The surface that this nanobody covered on dephospho-CoA kinase from Alphaproteobacteria was built around a short helix near the enzyme's C-terminus, together with neighbouring loops and strands. It mixed charged side chains with small nonpolar ones and exposed backbone. All structures and outcomes here were computed, not measured, with each effect judged by comparing predicted interfaces.

Target sequence: MTFKLGLTGSIGMGKSTTAQLFVELGCALWDADAAVHRLYVEGGAAVAPIGAIYPTVIHKNSVSRDALRDLIQNDPSVLRRIEKIVHPLVGADRTEFLDQTKSDITVLDIPLLFETGADSDMDAVACVRTTAEEQERRVLARGKMTAKQFQQIRHKQMPNAEKCARADFVIETDTLEHARAQVQTITEQIRRAIADA

Starting nanobody: QVQLVESGGGVVQAGGSLRLSCAASGSLSNINVMAWYRQAPGNVRRLVAAIKVSDGVANYEDSVRGRFTISRDNAENTVSLQMNSLKPEDTAIYYCNVLQRPPGSRKSYDSWGQGTQVTVSS

Folding the sequences together gives this model.
């Protein structure tokens, strides 16, 4: 059994970079978005059940995300039906990934980890953080949203300080070198705990 | 079954200070986090400050950073919030919170105090 390390942090706090630092130390990474991709490609477990209800979204034996988006725009109830199909398949993908991995530690990047209660399925949780000023700088530098849009997102989600308070580990992402050292320390601590069990 | 009793609230002029205290009693095993939240009229309850029992690391909401200090007393059954440079927007009911997580379980339990009013007059 692999140790399940949940990784969380608000937009702009350095979660993706930190996930890769864990991978560099031999941890596996399970990403919910990557799981959906596997479910939608040819041979993926979502293709047959979605195609049974919405055959027009199946292109080249795969779920077309563009076709599905268009269908949802025309009938918003489609999203709920798709989620009912996909949610259990994502869970099965996660279970199989965890069963198949050779890594002693698996990092799980699950959207809204605390907000959905998915943290209860983890062996530990790590939360990334930086200053509010650096967070805003990083988010706005991407050019994907305005400062007003960013503040609206922050108000709707659990504040990052609260995520950090609930997590077992906090990782400062102020510099890559500092983040790497913390990831190394956490990984060594987890590996000692595994060896002592 | 943690019981939490807050004290130290009151009315203070802007720029003033208050110290909140919270005494925890009952089933005190496996406390992971002690925290203060606040709720202003018409708003949701929001984290003000939290302190981890294991390593003493504190986390603060951005609007209070540098003005408020969370600490645990020597007995470790009391959490305090030193509030300096108070502003009218700090006016709220302040709630003590304890988070417990038993060993071998990711299930966590929040316990809440009844709240203490802090009013900052301009």
């Amino acid at each position: 059994m692999t140790f399940k390390l949940g990784l969380t942090g608000s937009i702009g706090m350095g979660k993706s970079t930190t996930a890769q630092l864990f991978v560099e130390l031999g941890c596996a990474l399970w990403d919910a978005d990557a799981a959906v991709h596997r479910l939608y490609v040819e041979g993926g477990a979502a293709v047959a059940p979605i195609g049974a209800i919405y055959p027009t979204v199946i292109h080249k034996n795969s779920v077309s995300r563009d076709a599905l988006r268009d269908l949802i725009q025309n009938d918003p109830s489609v999203l709920r039906r798709i989620e009912k199909i996909v949610h259990p398949l994502v869970g099965a993908d996660r279970t199989e990934f965890l069963d198949q991995t050779k890594s002693d530690i698996t990092v799980l990047d699950i959207p809204l980890l605390f907000e959905t209660g998915a943290d209860s399925d983890m062996d530990a949780v790590a939360c990334v953080r930086t200053t509010a000023e650096e967070q805003e700088r990083r988010v706005l530098a991407r050019g994907k949203m305005t400062a007003k849009q960013f503040q609206q997102i922050r108000h709707k989600q659990m504040p990052n300080a609260e995520k950090c308070a609930r997590a077992d580990f906090v990782i400062e992402t102020d510099t890559l070198e500092h983040a790497r050292a913390q990831v190394q320390t956490i990984t060594e601590q987890i590996r000692r705990a595994i060896a002592d069990a | 079954q943690v019981q939490l009793v807050e004290s130290g609230g009151g009315v203070v002029q802007a720029g003033g200070s208050l110290r909140l205290s919270c005494a925890a009693s009952g089933s005190l095993s496996n406390i992971n986090v002690m925290a203060w939240y606040r709720q202003a009229p018409g708003n949701v309850r929001r984290l003000v400050a939290a302190i981890k029992v294991s390593d003493g690391v504190a986390n603060y909401e951005d609007s209070v950073r540098g003005r408020f200090t969370i600490s645990r007393d020597n007995a470790e059954n009391t959490v305090s919030l030193q509030m300096n440079s108070l502003k009218p927007e700090d006016t709220a009911i302040y709630y003590c919170n304890v988070l417990q997580r038993p060993p071998g379980s990711r299930k966590s339990y929040d316990s809440w105090g009844q709240g203490t009013q802090v009013t900052v007059s301009s």

Residues are numbered sequentially along each chain, not by an antibody scheme. At the outset, the binder's framework lay against the target's Ala161 and Glu162, its CDR2 met Arg129 and the backbone around Ala165, and its CDR3 reached Arg166 and Asp168. Each design was compared with the baseline, the best one up to that point.

The first design made the change N32F in CDR1, and the predicted effect was positive. Asn32 had held no steady contact, whereas Phe32 packed against the target's Arg166. An aromatic ring offers a broad face to arginine's long side chain, which probably accounted for the gain. This design became the baseline.

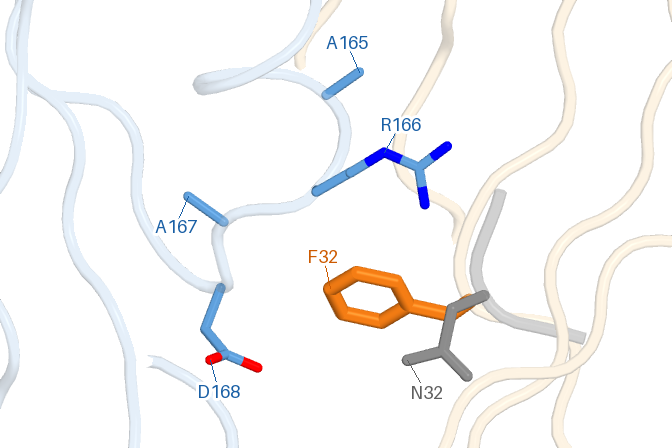
N32F beside the target's Arg166 and Asp168, with the old side chain gray, the new one orange and target residues blue. Dashes in these pictures mark polar contacts in a single prediction; the text counts only contacts that most of the models share.

Combining R106K and D110K in CDR3 had a strongly negative predicted effect. Arg106 had formed a salt bridge with the target's Asp168 and rested on Ser120, while Asp110 had grazed Arg166. The pair could not be placed on the target with confidence. Lysine at 110 may have repelled Arg166, but the two changes could not be separated here.

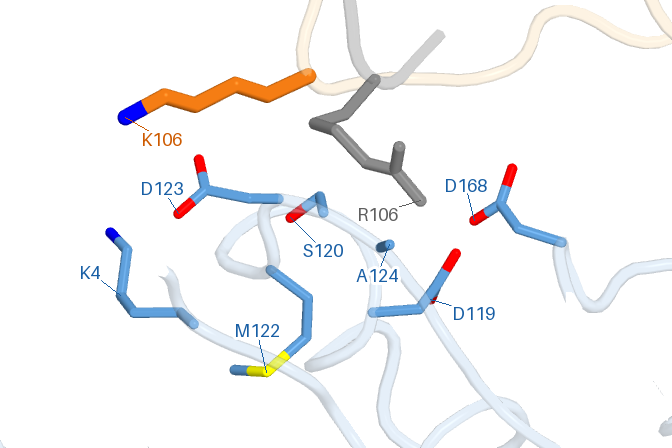
R106K among the target's Asp119, Ser120, Asp123 and Asp168.

For V57L in CDR2, the predicted effect was neutral. Val57 had only brushed the target's Arg129, and the longer leucine packed on Val170. This reasonable nonpolar pairing brought no clear benefit, so valine stayed.

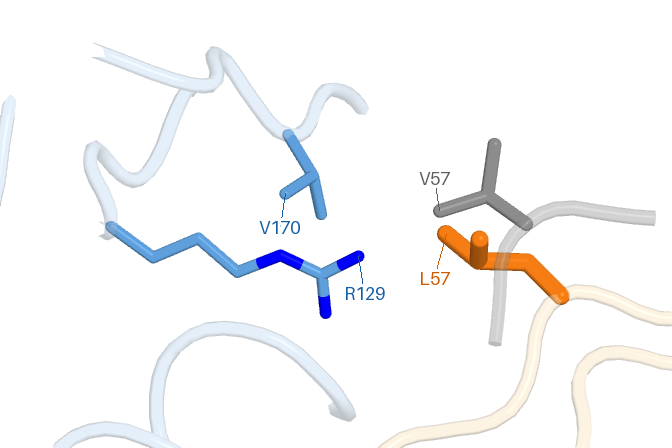
V57L with the target's Arg129 and Val170.

D110E likewise left the prediction essentially unchanged. Glutamate, like aspartate, made only glancing contact with the target's Arg166. Elsewhere, the binder's Tyr37 gained a hydrogen bond to Glu162 and its Arg106 a salt bridge to Asp119, but the baseline was retained.

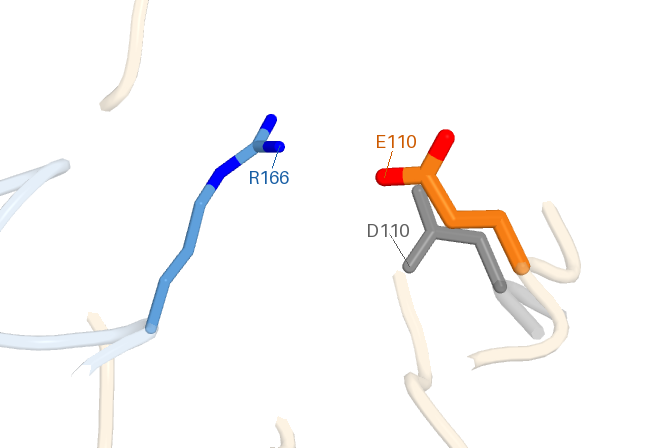
D110E next to the target's Arg166.

The predicted effect of F32L was negative. Leucine lost the ring's packing on the target's Arg166 and found no stable partner. The binder's Tyr37 gained contact with Glu162, but its Ala58 let go of Arg129, and its Arg106 of Ser120 and Asp168. Nonpolar character alone was apparently insufficient at position 32.

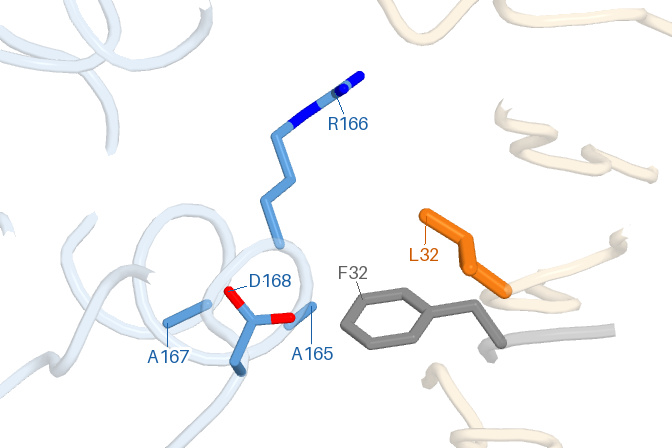
F32L near the target's Arg166 and Asp168.

F32E also had a negative predicted effect. A glutamate might have paired with the target's Arg166, but it instead sat near the like charge of Asp168. The missing ring and this repulsion probably outweighed a hydrogen bond gained between the binder's Tyr37 and the target's Glu162.

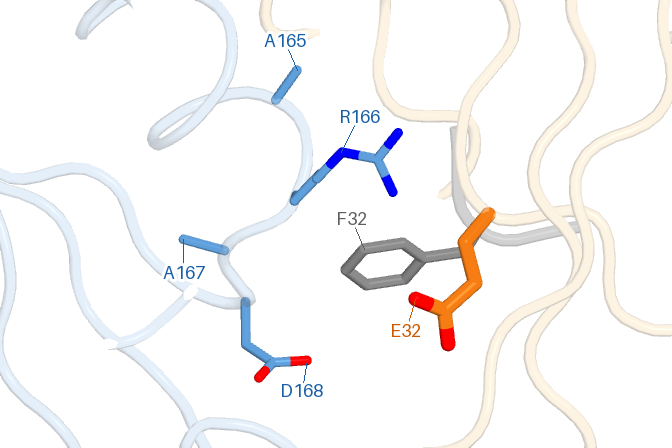
F32E alongside the target's Arg166 and Asp168.

With N59K in CDR2, the predicted effect was strongly negative. Asn59 had hydrogen-bonded to the target's Arg129 and packed on Cys164, and the lysine design had no reliable binding pose. A longer, positive side chain was presumably a poor neighbour for that arginine.

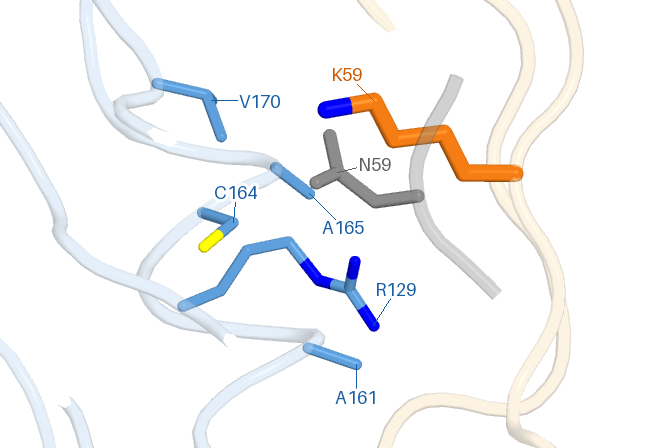
N59K with the target's Arg129, Cys164 and Ala165.

The CDR3 change R101Y produced a large negative effect in the prediction. Arg101 had supplied a hydrogen bond to the backbone of the target's Arg166 and a salt bridge to Asp168. With tyrosine, the binder's position became uncertain, perhaps because a rigid ring did not fit where a flexible chain had lain.

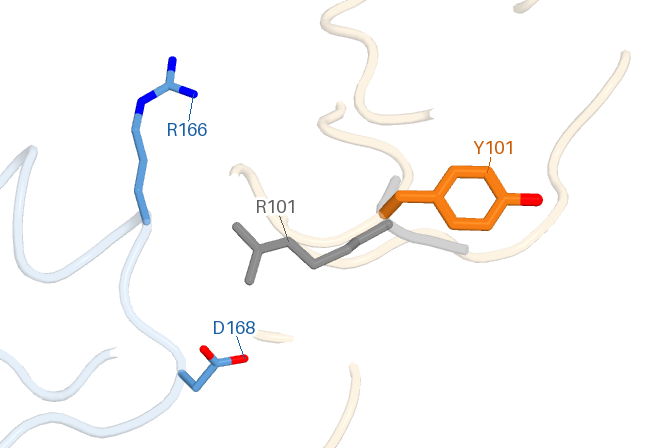
R101Y facing the target's Arg166 and Asp168.

At the same position, R101Q had a positive predicted effect. Glutamine gave up arginine's bonds and only skimmed the target's Asp168. However, the binder's Arg106 gained a salt bridge and a backbone hydrogen bond with Asp119, and its Asn59 added packing on Ala165. A smaller, neutral residue may have let these neighbours settle better, and the lost salt bridge alone seemed unlikely to explain the tyrosine result. Gln101 joined Phe32 in the baseline.

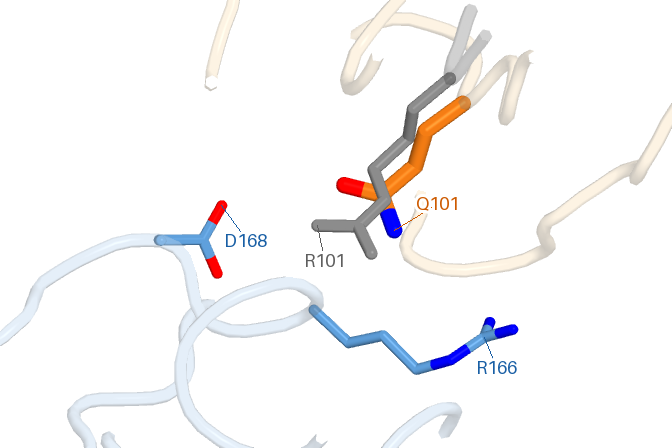
R101Q facing the target's Arg166 and Asp168.

A design carrying K52R and N59W, both in CDR2, had a strongly negative predicted effect. Lys52 had hydrogen-bonded to the backbone of the target's Cys164, Ala165 and Ala167 and packed on Asp168, while Asn59 had engaged Arg129, Cys164 and Ala165. No dependable complex emerged. A lysine tip suits the clustered carbonyl oxygens at a helix end, and either larger replacement could have crowded this region.

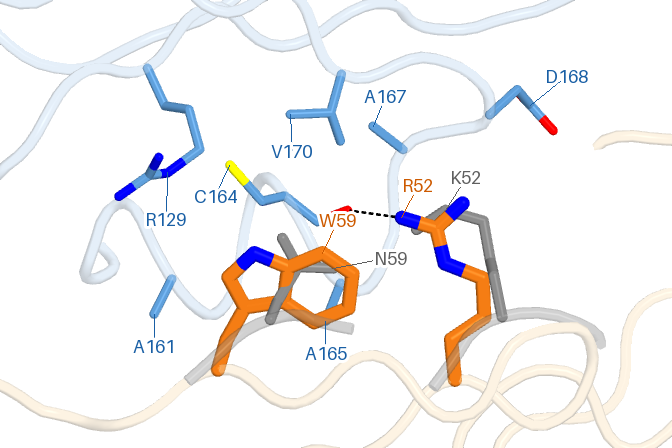
K52R and N59W with the target's Arg129, Cys164, Ala165 and Ala167.

When N59W was paired with L99D in CDR3, the predicted effect was again strongly negative. The design gave up Asn59, the partner of the target's Arg129, along with Leu99, which had lightly touched Arg166, and its placement was unresolved. Tryptophan's presence in both pairs suggested that bulk at 59 was unwelcome, although it was never tested alone.

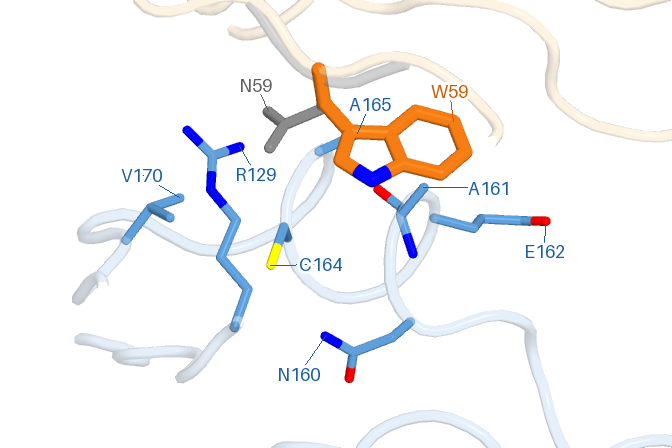
N59W laid onto the earlier design's pose, near the target's Arg129, Cys164 and Ala165.

Together, A58L in CDR2 and D110E gave a positive predicted effect. Leu58 kept alanine's backbone hydrogen bond to the target's Arg129, and Glu110 kept the salt bridge to Arg166 that Asp110 made in this baseline. The binder's Arg106 lost its packing on Ser120. These contacts did not explain the gain, and since D110E had been tested alone only on an earlier baseline, neither change could take the credit. Both were carried forward.

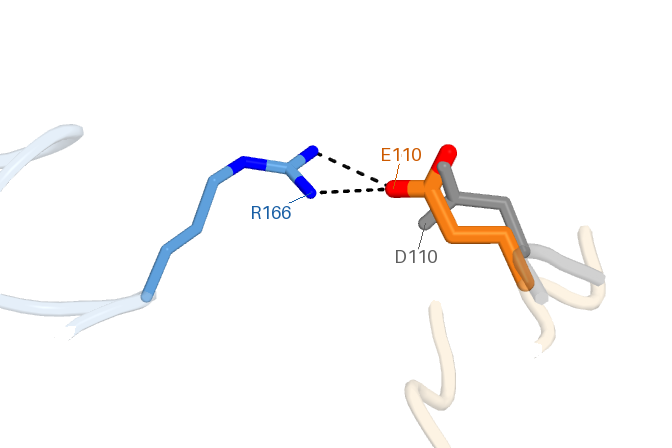
D110E and the target's Arg166.

The predicted effect of A50L in CDR2 with L99F was strongly negative. Ala50 had just reached the target's Ala165, and Leu99 had just reached Arg166. Enlarging both left no trustworthy pose. Their light contacts need not have meant spare room, though either change could have been responsible.

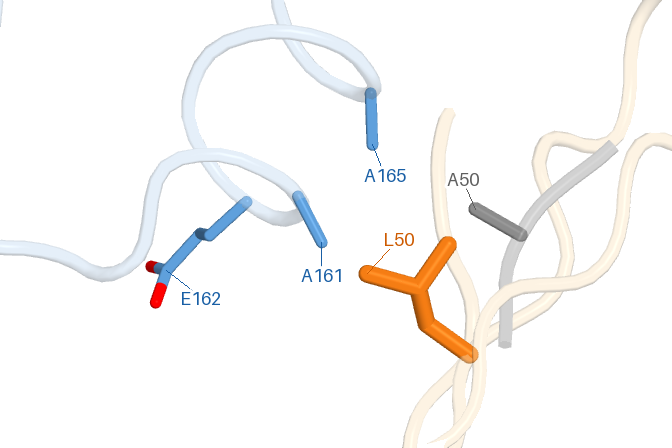
A50L by the target's Ala161, Glu162 and Ala165.

F32V was negative in its predicted effect. Phe32 by then packed on both Arg166 and Asp168 of the target, and the short, branched valine maintained contact with neither. As with leucine and glutamate, the ring's reach and flat surface seemed to be what was missing.

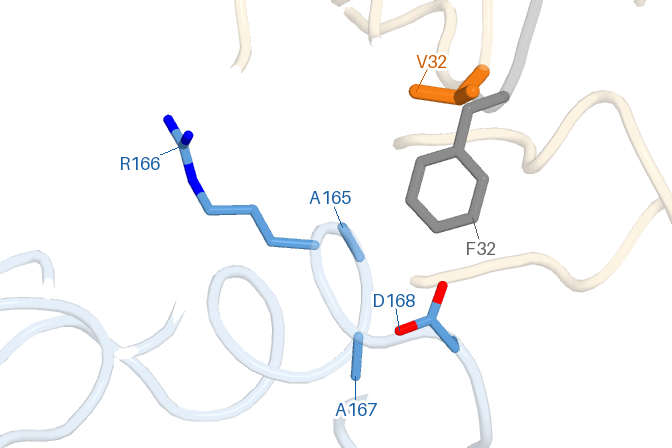
F32V near the target's Arg166 and Asp168.

Changing V33A in CDR1 along with V57I had no appreciable predicted effect. Alanine at 33 grazed the target's Ala165 as valine had, and isoleucine at 57 preserved the packing on Val170 that valine now made. These conservative changes appeared to be tolerated, but they were not kept.

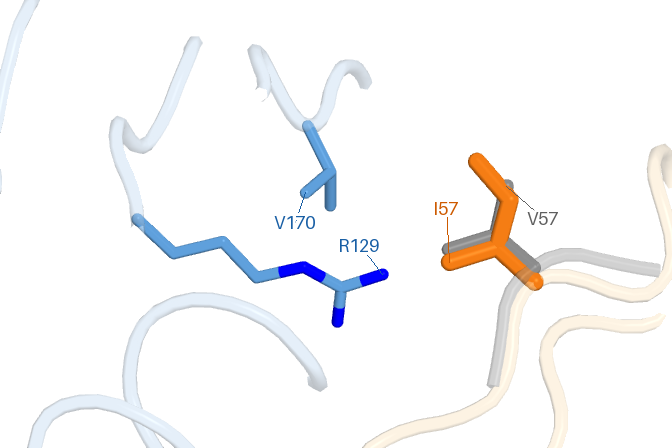
V57I with the target's Arg129 and Val170.

N59D was neutral in the prediction. Aspartate turned the hydrogen bond with the target's Arg129 into a salt bridge and still packed on Cys164 and Ala165. Its similarity in shape to asparagine probably preserved the fit, while the cost of stripping water from a charge may have offset the stronger attraction. Asn59 remained.

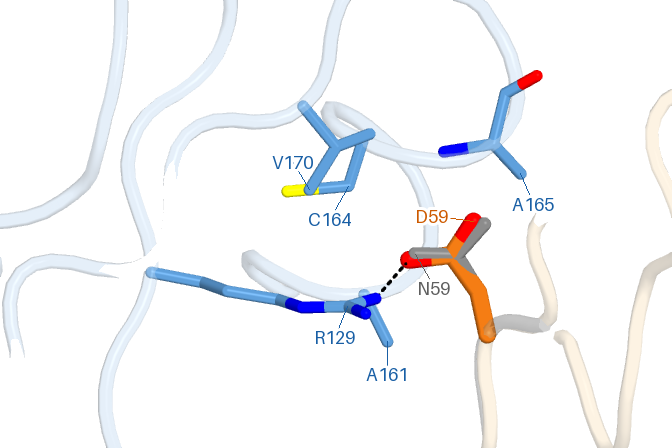
N59D with the target's Arg129, Cys164 and Ala165.

For K52H with E110I, the predicted effect was large and negative. Lys52 had bonded to the backbone of the target's Cys164, Ala165 and Ala167, and Glu110 had paired with Arg166. The design lacked a well-defined pose. Histidine is shorter than lysine and mostly uncharged, and isoleucine cannot form a salt bridge, so either loss might have mattered.

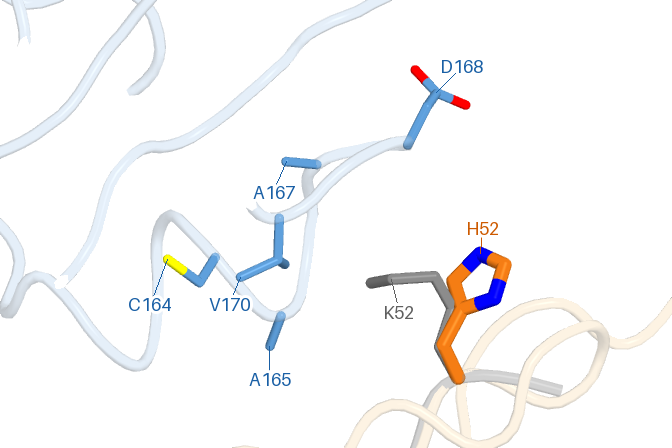
K52H laid onto the earlier design's pose, beside the target's Cys164, Ala165 and Ala167.

On its own, R106K had a strongly negative predicted effect. Arg106 had formed salt bridges with the target's Asp119 and Asp168, hydrogen-bonded to the backbone of Asp119 and Arg166, and packed along Met122 to Val125. Lysine was left with only packing and a salt bridge at Asp123. The charge was the same, so the difference probably lay in arginine's flat guanidinium group, which can donate hydrogen bonds in several directions at once.

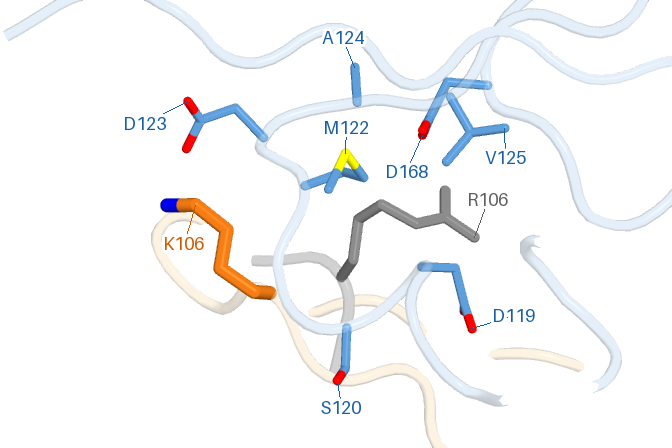
R106K among the target's Asp119, Met122, Asp123 and Asp168.

The best design overall carried N32F, A58L, R101Q and D110E. Its predicted effect relative to the start was strongly positive, and its interface was modelled with confidence.

Final nanobody: QVQLVESGGGVVQAGGSLRLSCAASGSLSNIFVMAWYRQAPGNVRRLVAAIKVSDGVLNYEDSVRGRFTISRDNAENTVSLQMNSLKPEDTAIYYCNVLQQPPGSRKSYESWGQGTQVTVSS

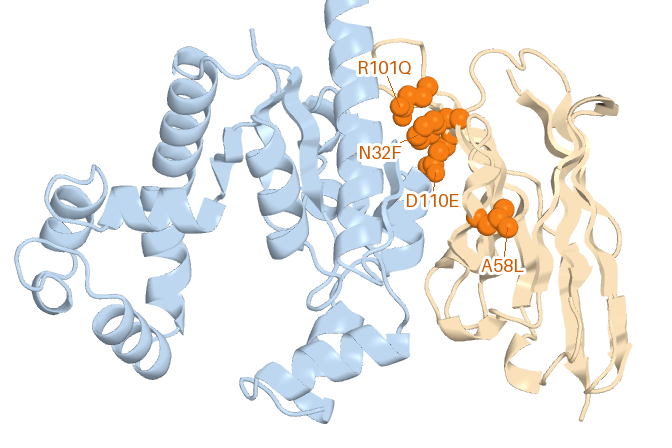
The final complex, with the target pale blue, the binder pale orange and the side chains that differ from the start as orange spheres.

The predictions for this target favored a binder that surrounded Arg166 and Asp168 with a phenylalanine at 32, a glutamine at 101 and an acidic residue at 110. In the final model, Gln101 hydrogen-bonded to the target's Asp168. They favored arginine at 106 to span the target's Asp119 and Asp168, and a compact asparagine or aspartate at 59 against Arg129. Lysine at 52, bonded to the target's backbone at the helix end, appeared worth keeping, although it was only changed in pairs. Binder position 57 accepted valine, leucine or isoleucine beside the target's Val170, and Leu58 contacted the target through its backbone. The framework's Tyr37, Arg46, Leu47 and Asp62, never varied, completed the interface around the target's Arg154, Pro159, Ala161 and Glu162.

The predictions disfavored giving up the ring at 32, placing lysine at 59 or 106, and placing tyrosine at 101. Less certainly, because the evidence came from paired changes, they argued against added bulk at 50, 59 or 99 and against losing the acid at 110. On this modelled surface, the shape and hydrogen-bonding geometry of a side chain seemed to count for as much as its charge.